# Tuning a nanobody against a DUF86 protein

The starting design is a 122-residue nanobody that sits against a helical face of a DUF86 domain-containing protein from a Chloroflexota bacterium.

Target sequence: MRPRANKYLRDILDATLLISQFADGKSFAEYESDVLLRSAVERQLTILCEAMAQLSVHDQSLAARITDYDAVIGMRIVLVHRYADLDDRRVWSTITLSLPTLIREVTELLEQG

Starting nanobody: QVQLVETGGGLVQAGGSLRLSCAASGNTSSIYEMGWYRQAPGKQRELVAAISKGGTTTYADSVQGRFTISRDNAKNAVYLQMNSLTPEDTAVYFCNAITLNLSLNPHVRRYWGQGTQVTVSS

Predicted complex (target, then binder):
Amino acid sequence: MRPRANKYLRDILDATLLISQFADGKSFAEYESDVLLRSAVERQLTILCEAMAQLSVHDQSLAARITDYDAVIGMRIVLVHRYADLDDRRVWSTITLSLPTLIREVTELLEQG
Amino acid sequence: QVQLVETGGGLVQAGGSLRLSCAASGNTSSIYEMGWYRQAPGKQRELVAAISKGGTTTYADSVQGRFTISRDNAKNAVYLQMNSLTPEDTAVYFCNAITLNLSLNPHVRRYWGQGTQVTVSS
Repeated sequence: MRPRANKYLRDILDATLLISQFADGKSFAEYESDVLLRSAVERQLTILCEAMAQLSVHDQSLAARITDYDAVIGMRIVLVHRYADLDDRRVWSTITLSLPTLIREVTELLEQG
Repeated sequence: QVQLVETGGGLVQAGGSLRLSCAASGNTSSIYEMGWYRQAPGKQRELVAAISKGGTTTYADSVQGRFTISRDNAKNAVYLQMNSLTPEDTAVYFCNAITLNLSLNPHVRRYWGQGTQVTVSS
């Protein structure tokens, strides 16, 4: 049992589920035109990416079991420090294509620990 | 509550094919992803293939190009077409479903079928 790593995994999962909730039933056109939705998603992505970074610092081998964990950590930099470089299309691709895998993998890691 | 029933397992010669089917019943509207895992004797259960509600697929490296997962949303069913089978594919295959509750307190649940034996003889 690894209580600190599980906290970070839970934070990742919770943020992921909220993003899924916010984006449910939306198109990219709706996302692109809705400042409130984009702001909510970006906030939860920031939390997700920070929790992934914390997991990686705490237990890199565990973080490496999550698909594209290093790319997720890299997105934190753009979300926090280089927001002018944030690309709505790339964010949308992340939340529509990558979140299913993330939900599955993090859920499995939590069940194992 | 979701119930999963697998069919299609059996004995097949190496190089052969099998098609597994899994039907979901119960609160199926909450199903976010369905998939197949397998467990050989003495080994941990491992992911074989998954397909999300939106159609995104994931495959284990060991089955890429040989297995195809597909989904029939109207029937709440998922299928695994297994081609070019080898003895290393011998395992109990389990259907899996992930449900999301996206209410005020979002949470995830996982459900498993009883498993169906696939045996590939040389």

Binder Y32 in CDR1 and S52 in CDR2 rest on target P100. Binder E33, L47, T58 and I98 surround target R104, while binder Y37 and R110 engage target E108. CDR3 also extends across target L17, S20 and Q21.

Nothing here has been measured: all structures and outcomes come from computational prediction. Numbering is sequential along each chain rather than by an antibody scheme. Each round mutates the running best, and mutations always refer to the binder.

## Round 1: Y32F/P106W

Binder Y32 lies against target P100 and I103, and P106 in CDR3 lies against target L17.

The pair is computed to be strongly unfavorable and is dropped. The variant has no reliable pose. Tryptophan may crowd the helix or reshape a loop that proline held in place, though loss of the tyrosine hydroxyl could also matter.

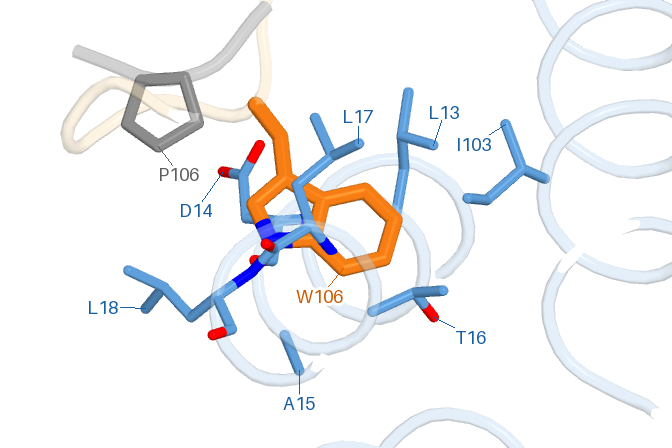
P106W is laid onto the earlier pose near target L17 and L18, with the old side chain gray, the new one orange and target residues blue. Only one of the repeated predictions is pictured each time, with dashes for its possible hydrogen bonds; the description keeps to bonds found in a majority of the models.

## Round 2: N101S/L102F

In CDR3, N101 makes no lasting contact. L102 packs against target S20 and Q21, with a backbone hydrogen bond to Q21.

This variant outperforms the start in silico and becomes the running best. F102 covers the same residues without the hydrogen bond, and S101 stays free of the target. The contacts offer no clear explanation for the gain.

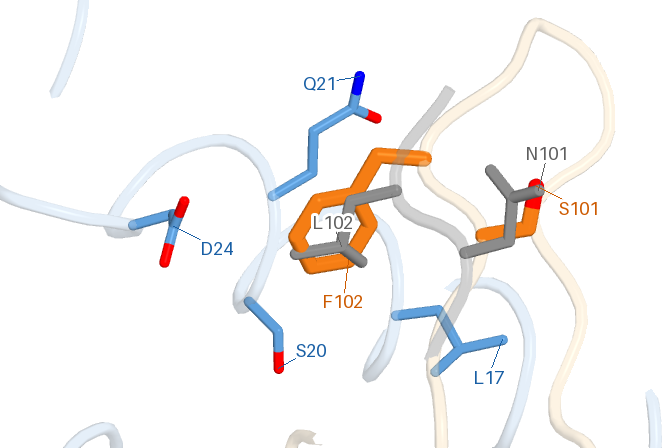
L102F and N101S are shown with target L17, S20, Q21 and D24.

## Round 3: E33A/V108I

E33 in CDR1 forms a salt bridge with target R104. V108 in CDR3 nestles against target L13, L17 and T107.

The mutations are expected to reduce affinity sharply and are discarded. No dependable pose emerges. Alanine cannot pair with the arginine's charge, a plausible cause, although the accompanying isoleucine is not tested separately.

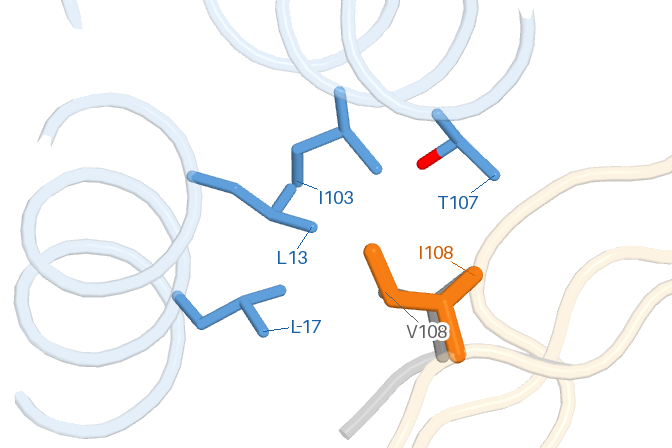
V108I is superimposed on the earlier pose beside target L13, L17, I103 and T107.

## Round 4: A50Q/F102L

A50 in CDR2 only grazes target R104, while binder F102 rests on target S20 and Q21.

The variant underperforms badly in silico, leaving the running best unchanged. Its placement on the target is uncertain. Since the starting design docks with leucine at 102, suspicion falls on A50Q, which may intrude on the space around R104.

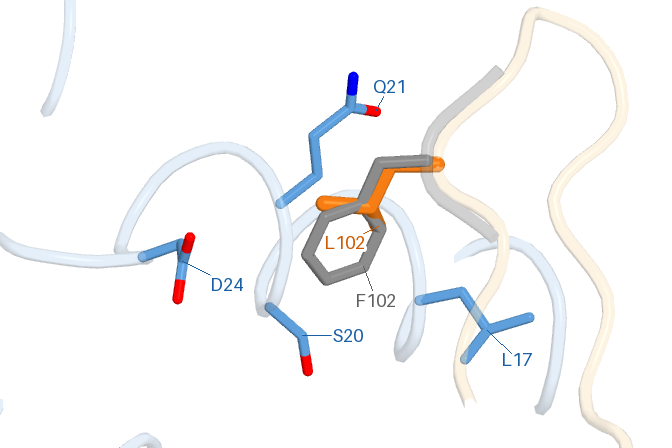
F102L is placed on the earlier pose near target S20 and Q21.

## Round 5: F102Q/N105R

Binder F102 again starts out against target S20 and Q21. N105, also in CDR3, has no consistent partner.

The pair is computed to be favorable and is carried forward. Q102 only brushes target Q21, and R105 makes no stable contact. Nearby, however, binder S103 gains a backbone hydrogen bond to Q21 and binder P106 now packs against target L18. The benefit may come from a better-seated loop, with either mutation responsible.

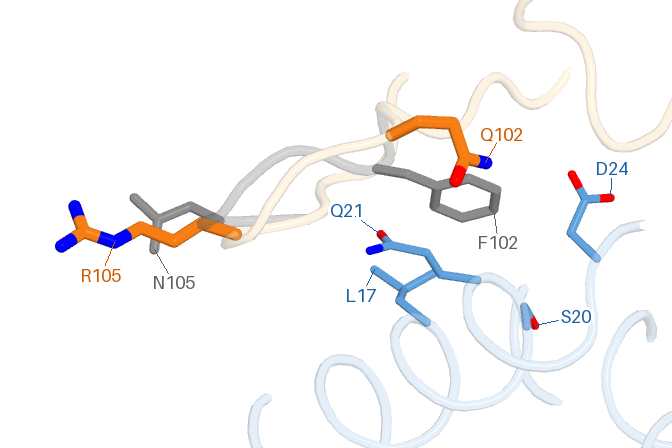
F102Q and N105R appear alongside target L17, S20, Q21 and D24.

## Round 6: T56V/Q102F

T56 in CDR2 hydrogen-bonds to the backbone of target T96 and leans on target L97. Binder Q102 is in light contact with target Q21.

Predicted affinity is about the same, so the running best stands. V56 keeps the L97 contact but has no hydroxyl to offer T96. F102 packs against target L17 and Q21, while binder S103 loses its backbone bond to Q21. Gains and losses may cancel.

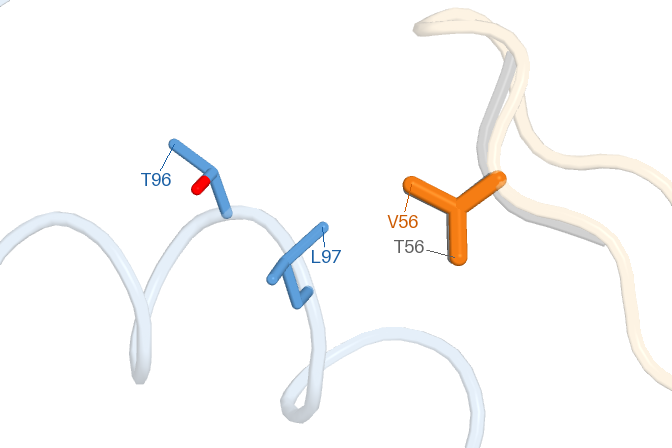
T56V is shown next to target T96 and L97.

## Round 7: T58E/S103N

T58 in CDR2 now skims target T101 and R104. Binder S103 bonds through its backbone to target Q21.

These mutations are expected to reduce affinity and are not kept. N103 preserves the backbone bond. E58 gains a hydrogen bond to T101 and a salt bridge to R104, but also comes close to target E105. Repulsion between the glutamates may outweigh the new bonds, so a charge's whole neighborhood deserves attention.

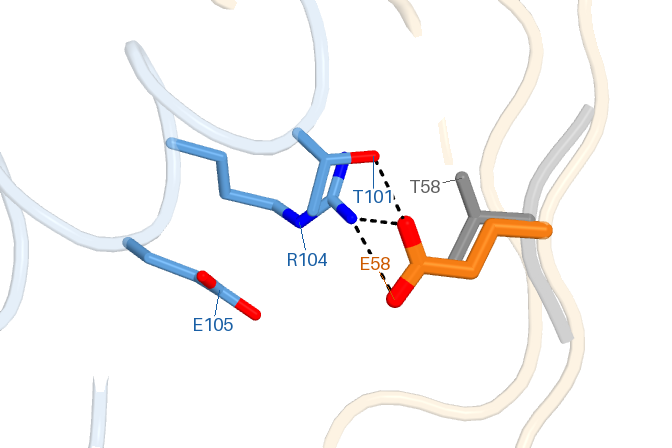
T58E is shown among target T101, R104 and E105.

## Round 8: S52T/H107R

Binder S52 sits on target P100, and H107 in CDR3 makes glancing contact with target L17.

In silico the variant performs on a par with the running best, which is retained. T52 and R107 reproduce the old contacts, while binder L100 loses its packing against target I103. Neither larger side chain seems to find anything new to grip.

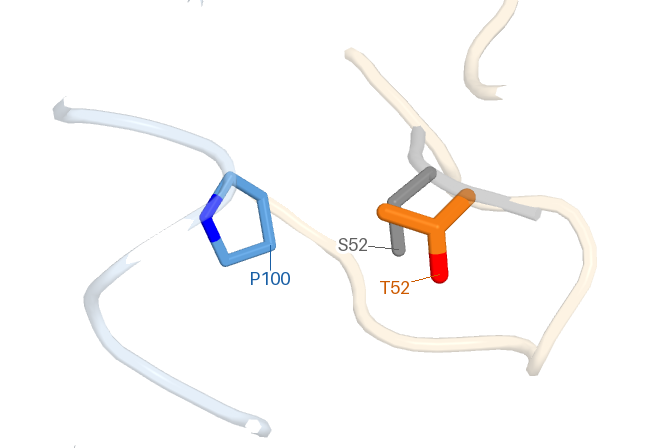
S52T is shown beside target P100.

## Round 9: L104G/R110S

Both positions are in CDR3. L104 lightly touches target L18, whereas R110 lies along target T107 and E108 and forms salt bridges with E108 and E111.

The combination is computed to be highly unfavorable and is set aside. The complex cannot be placed with confidence. Serine leaves the acidic patch without its counter-charge, the likelier cause, but glycine may also loosen the loop.

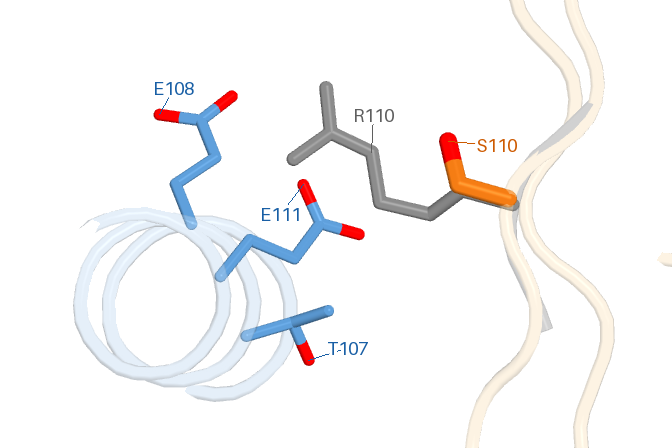
R110S is overlaid on the earlier pose near target T107, E108 and E111.

## Round 10: T56V/H107S

Binder T56 contacts target L97 and the backbone of target T96. Binder H107 just reaches target L17.

Together the mutations are expected to enhance affinity, and this variant becomes the running best. V56 packs against L97, a natural nonpolar pairing, and S107 still only grazes L17. T56V brings no net gain alongside Q102F in round 6, so either H107S helps here or Q102F masks a benefit there. The contacts do not decide between these readings.

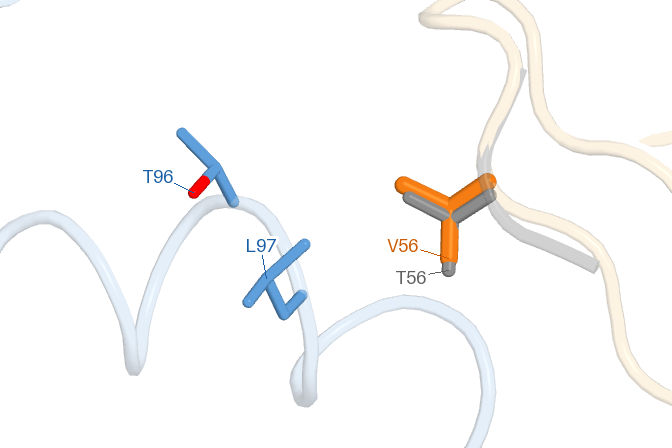
T56V is seen against target T96 and L97.

## Round 11: I98P/S103Q

I98, near the base of CDR3, packs against target R104. Binder S103 makes its backbone bond to target Q21.

The variant falls far short of the running best in silico and is abandoned. No convincing pose is found. Proline removes a backbone NH and may distort the start of the loop, pulling it from R104. Glutamine seems the lesser suspect, since asparagine at 103 keeps the backbone bond.

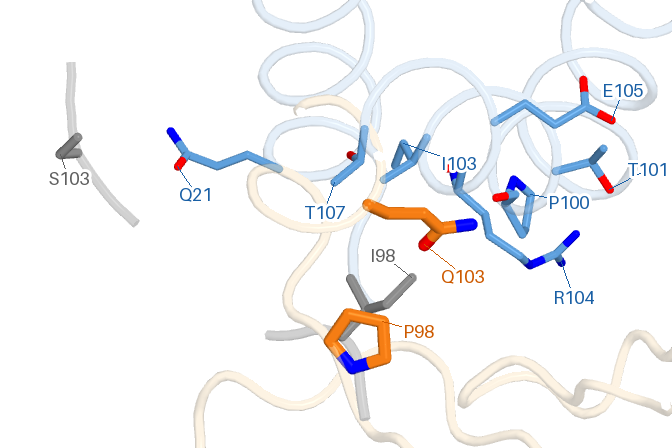
S103Q and I98P are mapped onto the earlier pose with target Q21, P100 and R104.

## Round 12: S30G/V108A

S30 in CDR1 has no regular contact with the target, and binder V108 rests on target T107.

The pair is computed to be roughly neutral and is not adopted. G30 remains out of contact, while A108 packs against target L17 instead of T107. Position 108 apparently does not require valine.

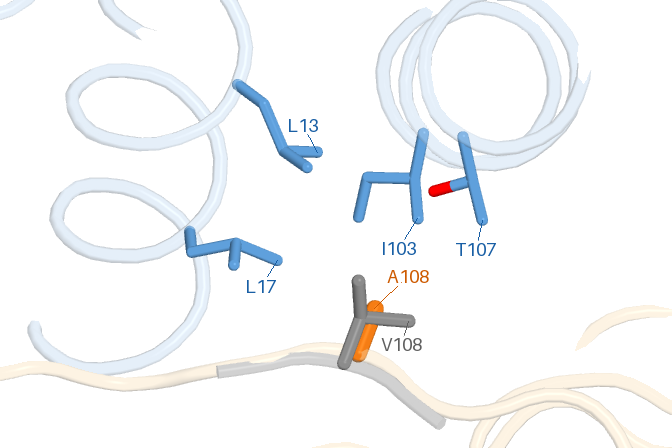
V108A is shown with target L13, L17, I103 and T107.

## Round 13: S103E/V108Y

Binder S103 holds target Q21 through its backbone, and binder V108 contacts target T107.

Little change in affinity is expected, and the running best stays. Y108 spans target L13, T107 and E111, hydrogen-bonding to E111. However, E103 only brushes Q21, and binder R110 gives up its salt bridge with target E108 as it shifts toward E111, bonding to T107 on the way. The new contacts seem merely to replace old ones. Tolerance of both alanine and tyrosine at 108 also points to E33A as the likelier problem in round 3.

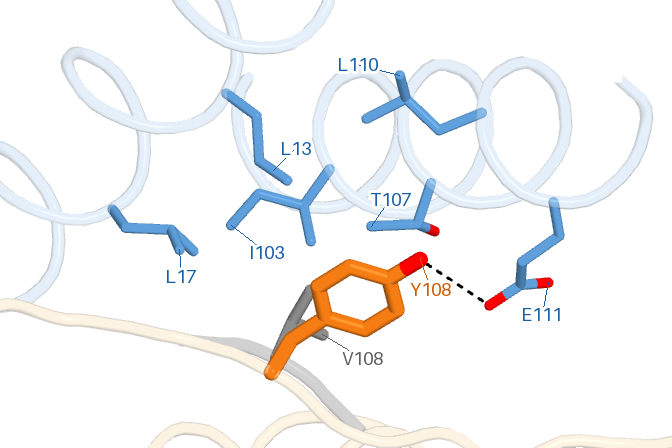
V108Y is shown near target L13, T107 and E111.

## Round 14: L100F/P106I

In CDR3, L100 packs against target L17, and P106 against target L17 and L18.

Computed to be strongly unfavorable, the pair is rejected. F100 and I106 touch the same residues as before, and binder V108 adds a contact with L17, so lost contacts do not account for the result. An ill-fitting ring at 100 or the loss of proline's rigidity might.

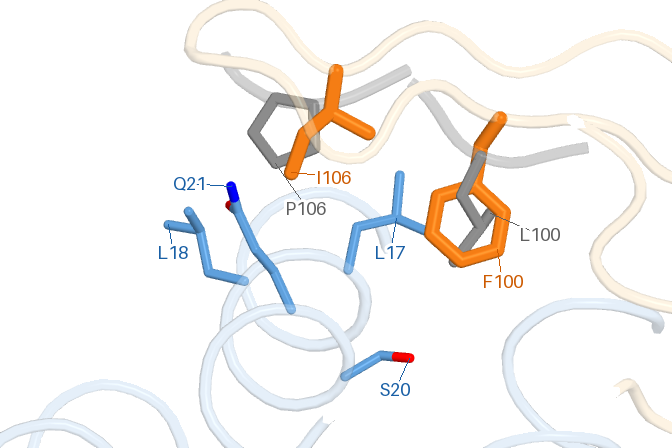
P106I and L100F are shown with target L17, L18, S20 and Q21.

## Round 15: L100W/S107D

Binder L100 lies on target L17, which binder S107 only skims.

A large reduction in affinity is expected, and neither mutation is kept. W100 packs against target S20 instead of L17, while binder V108 picks up contact with L17. D107 still grazes that leucine. Tryptophan may be too large for the original site, and aspartate is a poor match for a nonpolar neighbor.

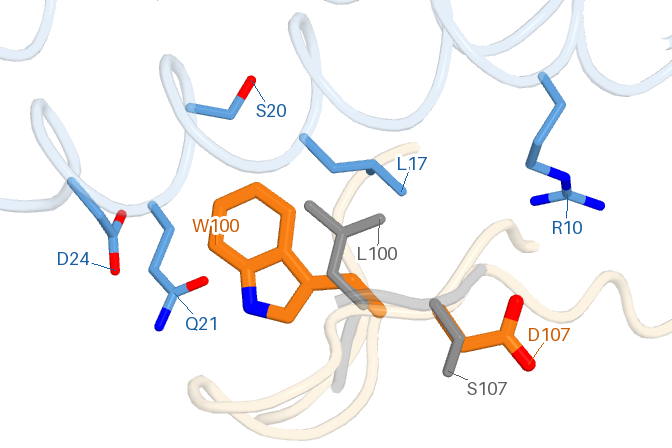
L100W and S107D appear with target R10, L17, S20 and Q21.

## Round 16: I98L/L100A

Binder I98 supports target R104, and binder L100 covers target L17.

The variant underperforms by a wide margin in silico and is discarded. L98 still meets R104, but A100 scarcely reaches L17. Binder V108 gains contacts with target L13 and L17, yet binder S103 loses its bond to target Q21 and binder R110 no longer packs against target T107 and E108. Alanine may leave a gap that unsettles the loop, though I98L could contribute.

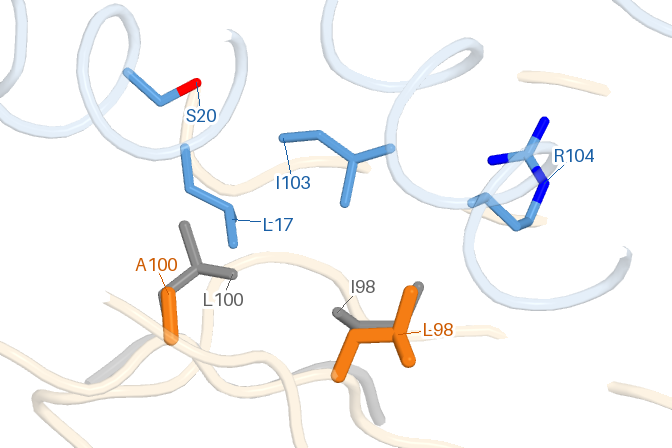
I98L and L100A are shown with target L17, S20, I103 and R104.

## Round 17: Y32W/P106F

Binder Y32 packs against target P100 and I103, and binder P106 against target L17 and L18.

This pair is computed to be very unfavorable, so the running best is unchanged. It yields no trustworthy pose. All the variants replacing P106 fare poorly, suggesting that its compact, rigid ring matters, but each carries a second mutation that could be responsible.

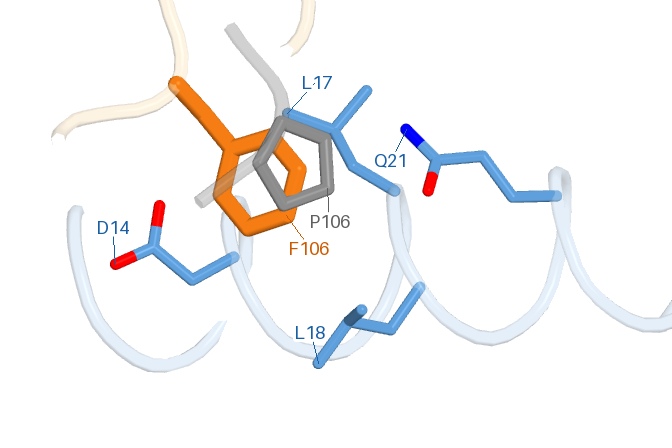
P106F is shown near target D14, L17, L18 and Q21.

## Round 18: V56L/L100I

Binder V56 rests on target L97, and binder L100 on target L17.

The variant roughly matches the running best in silico and does not replace it. L56 reaches target P100 as well as L97, and I100 retains the L17 contact. Unlike phenylalanine, tryptophan and alanine, isoleucine matches leucine in size, which may explain why it is tolerated.

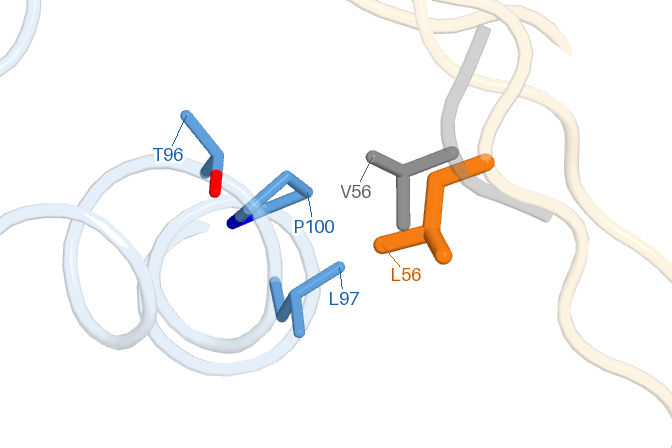
V56L is shown beside target T96, L97 and P100.

## The final design

The best design overall comes from round 10 and carries T56V/N101S/L102Q/N105R/H107S. It far outperforms the start in silico, although its predicted interface is only moderately confident.

Final nanobody: QVQLVETGGGLVQAGGSLRLSCAASGNTSSIYEMGWYRQAPGKQRELVAAISKGGVTTYADSVQGRFTISRDNAKNAVYLQMNSLTPEDTAVYFCNAITLSQSLRPSVRRYWGQGTQVTVSS

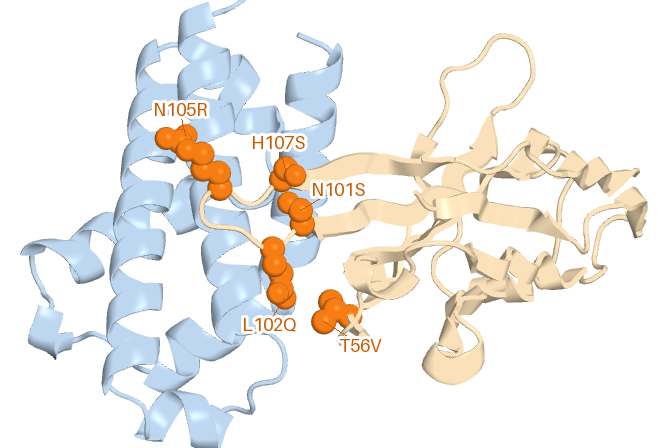
The whole final complex has the target in pale blue, the binder in pale orange and side chains that differ from the start as orange spheres.

## What this target wants from a binder

Because the mutations come in pairs, preferences at single positions are inferences. The predictions favor keeping both charged anchors: acidic binder E33 against target R104, and basic binder R110 against target E108 and E111. Binder L47 and I98 pack around R104, with hydrogen bonds from binder T58 to R104 and binder Y37 to E108. Binder K53 also pairs with target D24 in the final model.

On the nonpolar patches, they favor leucine or isoleucine at binder 100 and proline at 106 over target L17 and L18, tyrosine at binder 32 over target P100 and I103, and valine or leucine at binder 56 beside target L97. Binder 108 accepts varied sizes, and gains can come from CDR3 positions that hardly touch the target.

The predictions argue against removing either anchor, aromatic rings at binder 100 or 106, alanine at 100, proline at 98, glutamine at 50, and an acid at 58 close to target E105.